# Side-chain changes in a nanobody designed against an archaeal protein

The starting design was a 122-residue nanobody (VHH) modelled against a molybdopterin dinucleotide-binding domain-containing protein from Archaeoglobi. It lay across helices and loops of the target, using all three complementarity-determining regions (CDRs) and part of its framework. None of these nanobodies was made or assayed; structures and outcomes alike were computed.

Target sequence: MFRLTKLLKFEAFIVVARHSEQEKAVIYLNPEFAKKTGIKEGDVVSVTKDERKVNFRVKILDTAPENGGLIPNSIFASYLTDFENFKSFKAYLEIAEGEESKAEDIIKIIMDRK

Starting nanobody: EVQLLESGGGEVQPGGSLRLSCAASGSITNFNLSSWYRQAPGKQREWVSTILSNGETYYAESVKGRFTISRDNAKNTLYLQMSSLRAEDTAVYYCARIVLDRSLGFQFLDYWGQGTLVTVKP

A model of the two together, with the target as the first chain:
Amino acid sequence: MFRLTKLLKFEAFIVVARHSEQEKAVIYLNPEFAKKTGIKEGDVVSVTKDERKVNFRVKILDTAPENGGLIPNSIFASYLTDFENFKSFKAYLEIAEGEESKAEDIIKIIMDRK
Amino acid sequence: EVQLLESGGGEVQPGGSLRLSCAASGSITNFNLSSWYRQAPGKQREWVSTILSNGETYYAESVKGRFTISRDNAKNTLYLQMSSLRAEDTAVYYCARIVLDRSLGFQFLDYWGQGTLVTVKP
């Protein structure tokens, strides 16, 4: 089923925080943001900050920022913020095809970009 | 300038344990990312494990549950505790550490050790 949401990019406010899920690429979206954008739990979204992009599996979290979501403190967050240790940042989200990013792949990108 | 020196390699029986160390000399102590890599004869170098400055750790699937990466910031030393060693773990193990140099416009500077040989006997 084609979804019109797949054609759109959404600006989102992302908070980086400690969370139990740190190994997998998961983004927790606020339910109001998910409703407004049409992004659903279980979707894979591409999160782009400047020129850096990571794919995340979507889950829903009531306490995530109303205009976006939360990404656990992880290699995924560190890569997106270029190791600036930002606690929050703006990024663009779009529905992606395929699977969420793996930590090994992000580490390889960092090492190869040297 | 930083120099990395690995130690702790050697010969071990299958099922045995070894602890690798990677001491960093020089003025840099705030590495953003520290990793172990290994290269078996005739094979490409492969990633083993990484620890971030915030303490988060990641492991290759082939070593999960058997290897533990850690660091001692006071000694500027990276460790790899290896347990339940197998013949396929035989390789030269390399330490690699990265610091972001903001004076050069957010460029990563990577440093590599010369490697330490781990041999798991048949």

Numbering is sequential along each chain and follows no antibody scheme. Nanobody Leu33, Tyr37, Trp47, Thr50, Ile98 and Trp112 covered a helical surface formed by target Glu104, Ile107, Ile110 and Met111. CDR2 also met the target around Gln22, Asn73 and Ile75, while CDR3 reached target Phe83 and Glu84. Each step changed the best nanobody so far, called the template, and was compared with it.

## 1. p.Leu100Asp

Leu100 in CDR3 only grazed target Asp82. Its replacement by aspartate was predicted to be deleterious. No reliable pose emerged, although repulsion between neighbouring carboxylates is a plausible cause.

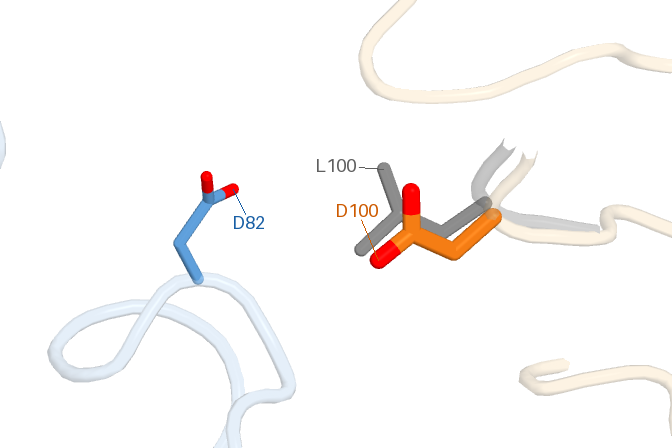
The p.Leu100Asp change beside target Asp82, with the old side chain gray, the new one orange and the target blue. Dashes in these pictures mark polar contacts in a single prediction; the discussion ignores those that don't recur across predictions.

## 2. p.Leu33Tyr

Tyrosine replaced CDR1 Leu33, which rested on target Ile110. The predicted effect was strongly deleterious. The variant could not be placed with confidence; a bulky ring with a polar tip may fit poorly against this hydrophobic helix.

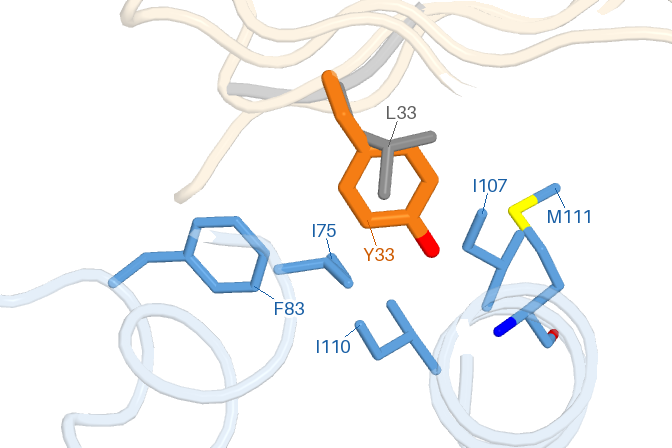
The p.Leu33Tyr variant laid onto the template's pose, with target Ile75, Phe83, Ile107, Ile110 and Met111.

## 3. p.Tyr58Trp + p.Phe108Asp

Tyr58 in CDR2 hydrogen-bonded to the backbone of target Gln22 and Ile75 and lay against Glu23, Ile75 and Ala103. CDR3 Phe108 contacted target Phe83. Together, the changes were predicted to be highly deleterious, and the pose became uncertain. Either losing the tyrosine hydroxyl or putting a charge beside the target's phenyl ring could have contributed.

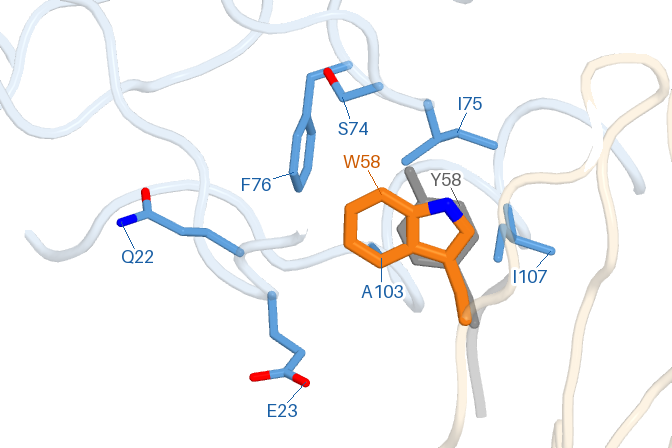
The p.Tyr58Trp change among target residues including Gln22, Ile75, Phe76 and Ala103.

## 4. p.Tyr58Trp

Here tryptophan alone replaced Tyr58, the partner of the target backbone at Gln22 and Ile75. This too was predicted to be strongly deleterious, with no dependable pose. The larger indole probably cannot reproduce the hydroxyl's hydrogen bonds. Because this change sufficed for a large loss, the cost of p.Phe108Asp remained unknown.

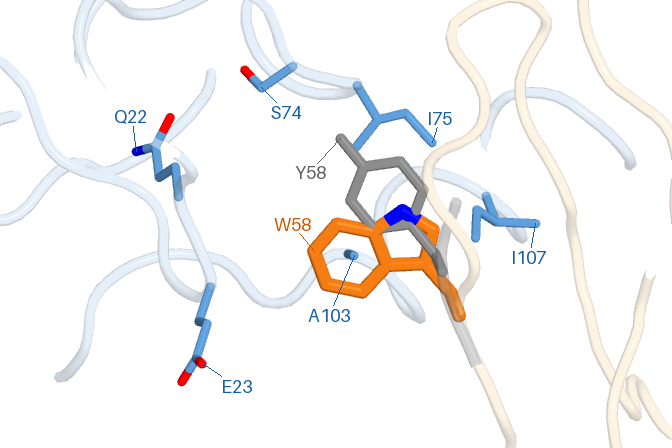
The p.Tyr58Trp change with target Gln22, Glu23, Ser74, Ile75, Ala103 and Ile107.

## 5. p.Asn32Phe + p.Ala96Tyr

CDR1 Asn32 leaned on target Phe83, and CDR3 Ala96 lay just within reach of target Met111. Introducing both aromatic rings was predicted to be severely deleterious. Crowding is possible, but there was no trustworthy pose to show it, and neither change was tried alone.

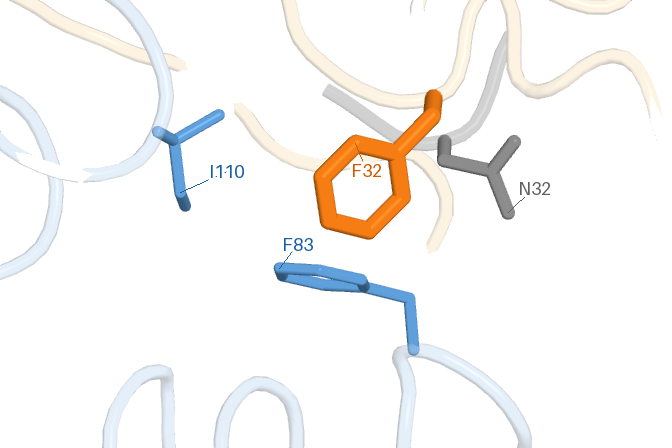
The p.Asn32Phe change near target Phe83 and Ile110.

## 6. p.Leu52Met + p.Arg102Asn

CDR2 Leu52 touched target Ile75, while CDR3 Arg102 formed a salt bridge with target Glu84 and a hydrogen bond to the Phe83 backbone. The pair was predicted to be neutral and was not kept.

Met52 contacted target Ser74 as well as Ile75, whereas Asn102 found no lasting partner. Nanobody Asn32, Tyr37 and Phe106 also lost their packing. The arginine may have been dispensable, or the methionine may have offset its loss.

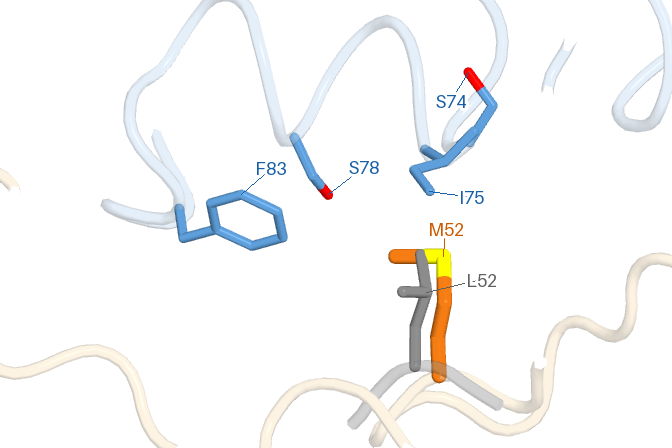
The p.Leu52Met change with target Ser74, Ile75, Ser78 and Phe83.

## 7. p.Glu56Thr

Glu56 in CDR2 lay against target Gln22 and hydrogen-bonded to it. Threonine here was predicted to be beneficial, and the variant became the template. Thr56 kept the packing without the hydrogen bond, and nanobody Phe106 eased away from target Glu84. The site may prefer an uncharged residue, which sheds water more readily than a carboxylate.

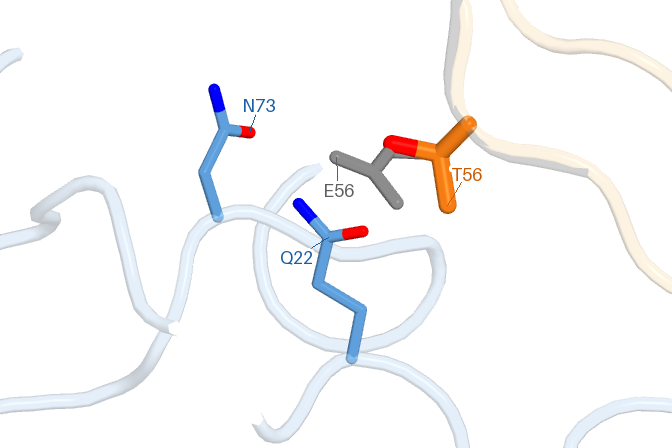
The p.Glu56Thr change beside target Gln22 and Asn73.

## 8. p.Asn54Tyr

CDR2 Asn54, hydrogen-bonded to target Asn73, was changed to tyrosine. The prediction was neutral, so the template kept asparagine. Tyr54 rested on target Asn73 and hydrogen-bonded to it, to Ser78 and to the Ser74 backbone, while nanobody Thr56 gained a bond to target Gln22. These added polar contacts may merely have repaid the cost of displacing water.

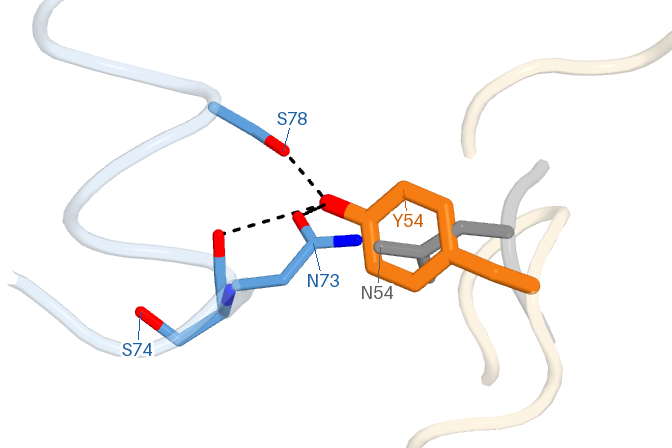
The p.Asn54Tyr change with target Asn73, Ser74 and Ser78.

## 9. p.Asn54Ser + p.Tyr58Ile

This step altered two hydrogen-bonding CDR2 residues: Asn54, which engaged target Asn73, and Tyr58, which engaged the backbone of target Gln22 and Ile75. A strongly deleterious effect was predicted. Ser54 had no stable contact, and Ile58 still touched target Ile75 and Ala103 but made no backbone bonds. Step 4 makes the loss of tyrosine a likely cause, without excluding a role for serine.

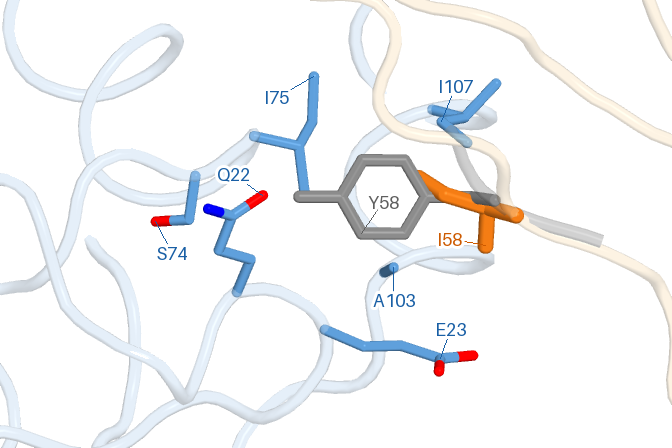
The p.Tyr58Ile change among target residues including Gln22, Ile75 and Ala103.

## 10. p.Leu52Trp + p.Asn54Leu

In the template, Leu52 sat against target Ile75 and Asn54 bonded to target Asn73. The double change was predicted to be deleterious. Trp52 spread over target Asn73, Ser74, Ile75, Ser78 and Phe83 and hydrogen-bonded to Ser78, while Leu54 scarcely reached target Asn73. Strain from the indole or the lost asparagine bond may have outweighed the broader contact.

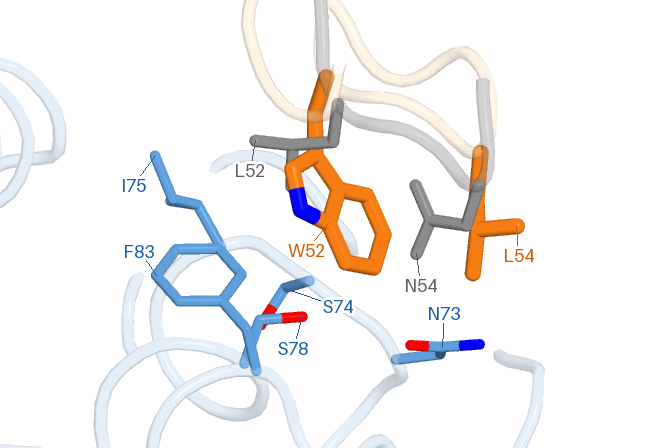
The p.Leu52Trp + p.Asn54Leu changes with target Asn73, Ser74, Ile75, Ser78 and Phe83.

## 11. p.Thr56Leu

Leucine replaced Thr56, which contacted target Gln22. The change was predicted to be beneficial and was carried forward. Leu56 reached target Asn73 and Ser74 in addition to Gln22, although nanobody Asp110 lost contact with target Lys114. A longer aliphatic side chain probably filled the space between these target loops better.

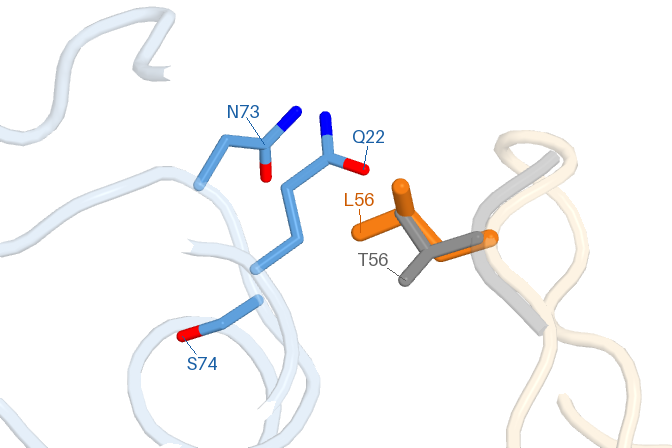
The p.Thr56Leu change beside target Gln22, Asn73 and Ser74.

## 12. p.Asn32Leu + p.Ile98Trp

Asn32 adjoined target Phe83, and CDR3 Ile98 adjoined target Met111. In combination, leucine and tryptophan were predicted to be deleterious. Each retained its predecessor's partner, so the contacts did not explain the loss. Excess bulk against the helix is one possibility.

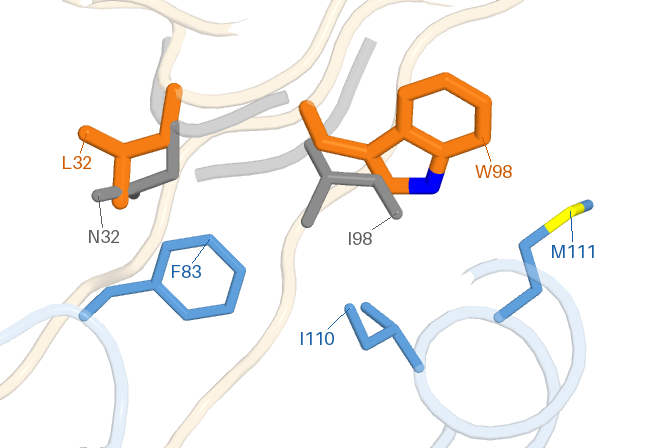
The p.Asn32Leu + p.Ile98Trp changes with target Phe83, Ile110 and Met111.

## 13. p.Leu56Tyr

Leu56, lying across target Gln22, Asn73 and Ser74, was exchanged for tyrosine. The predicted outcome was deleterious. Tyr56 touched the same residues, suggesting that a medium aliphatic side chain suits this site better than a long, rigid ring.

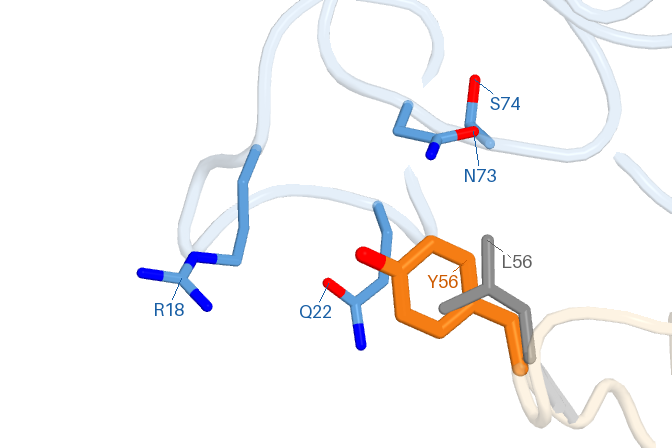
The p.Leu56Tyr change with target Arg18, Gln22, Asn73 and Ser74.

## 14. p.Tyr58Leu + p.Arg102Phe

Tyr58 still bonded to the backbone of target Gln22 and Ile75. Arg102 paired with target Glu84 and bonded to the backbone of Asp82 and Phe83. Replacing both was predicted to be highly deleterious and left no convincing pose. Neither new side chain can form hydrogen bonds. Since the arginine was removed without net cost in step 6, the tyrosine was probably the greater loss.

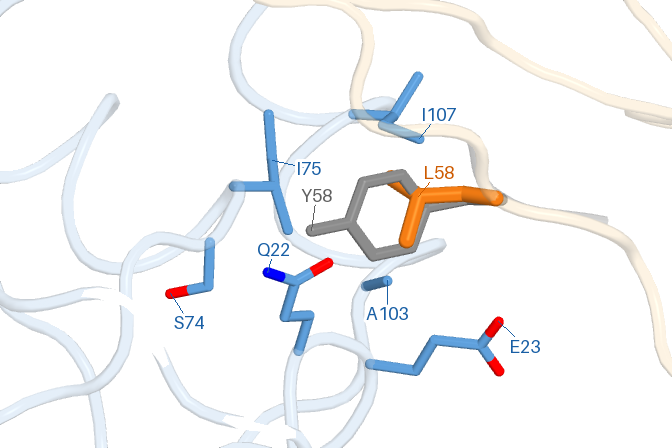
The p.Tyr58Leu change among target residues including Gln22, Glu23, Ile75 and Ala103.

## 15. p.Thr50Asn

CDR2 Thr50 rested on target Ile107. Asparagine in its place was predicted to be strongly deleterious. Asn50 still touched that isoleucine, so no lost contact accounted for the result. Trading threonine's methyl group for an amide may have buried polar atoms against a surface offering them no partners.

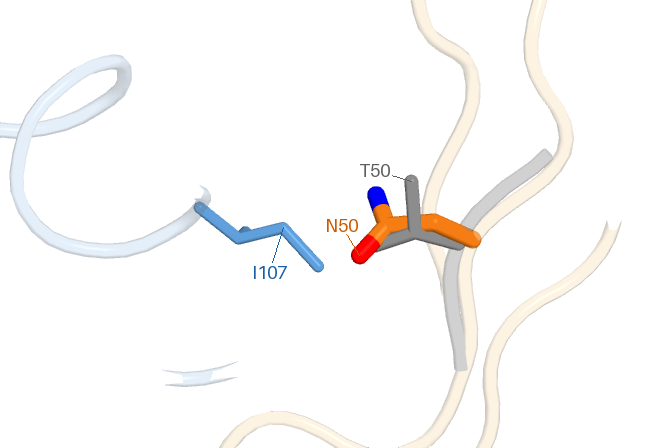
The p.Thr50Asn change beside target Ile107.

## 16. p.Ile98Ala + p.Phe106Gly

In CDR3, Ile98 contacted target Met111, while Phe106 only brushed target Asp82 and Glu84. Shortening both was predicted to be beneficial, and both changes were retained.

Ala98 stayed against target Met111, and the Gly106 backbone hydrogen-bonded to Arg52 on a target strand. Nanobody Leu33 gained contacts with target Ile107 and Met111. Nanobody Ala96 also settled against that methionine, while framework Trp112 left it. Less bulk may have allowed closer seating on the helix, and glycine may have freed the loop, but their contributions were not separated.

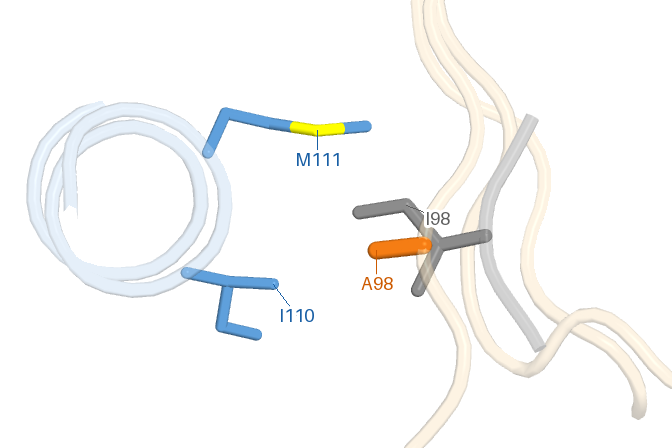
The p.Ile98Ala change with target Ile110 and Met111.

## The final design and the target's preferences

The best design overall was the step 16 variant, carrying p.Glu56Leu + p.Ile98Ala + p.Phe106Gly relative to the start. It was predicted to be far better than the starting nanobody, with a confidently modelled interface.

Final nanobody: EVQLLESGGGEVQPGGSLRLSCAASGSITNFNLSSWYRQAPGKQREWVSTILSNGLTYYAESVKGRFTISRDNAKNTLYLQMSSLRAEDTAVYYCARAVLDRSLGGQFLDYWGQGTLVTVKP

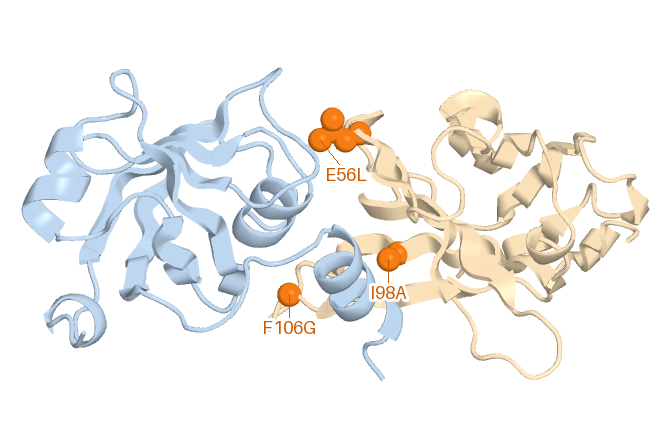
The whole final complex, with the target pale blue, the nanobody pale orange and side chains that differ from the start as orange spheres.

The predictions favor close, largely nonpolar packing against target Ile107, Ile110 and Met111, provided by nanobody Leu33, Thr50, Ala96 and Ala98 alongside framework Tyr37 and Trp47. In CDR2 they favor Tyr58, bonded to the target backbone, and an uncharged, medium-sized side chain at position 56, where leucine was the best tried. In CDR3, Ala98 and Gly106 were favored as a pair. Nanobody Phe108 covered target Tyr79, Phe83 and Ile110, although its contribution was never isolated. Nanobody positions 52, 54 and 102 tolerated some changes.

The predictions argue against replacing nanobody Tyr58, adding aromatic bulk against the hydrophobic helix, putting an amide at position 50, or placing a carboxylate beside target Asp82. Additional contacts alone did not ensure a better predicted design.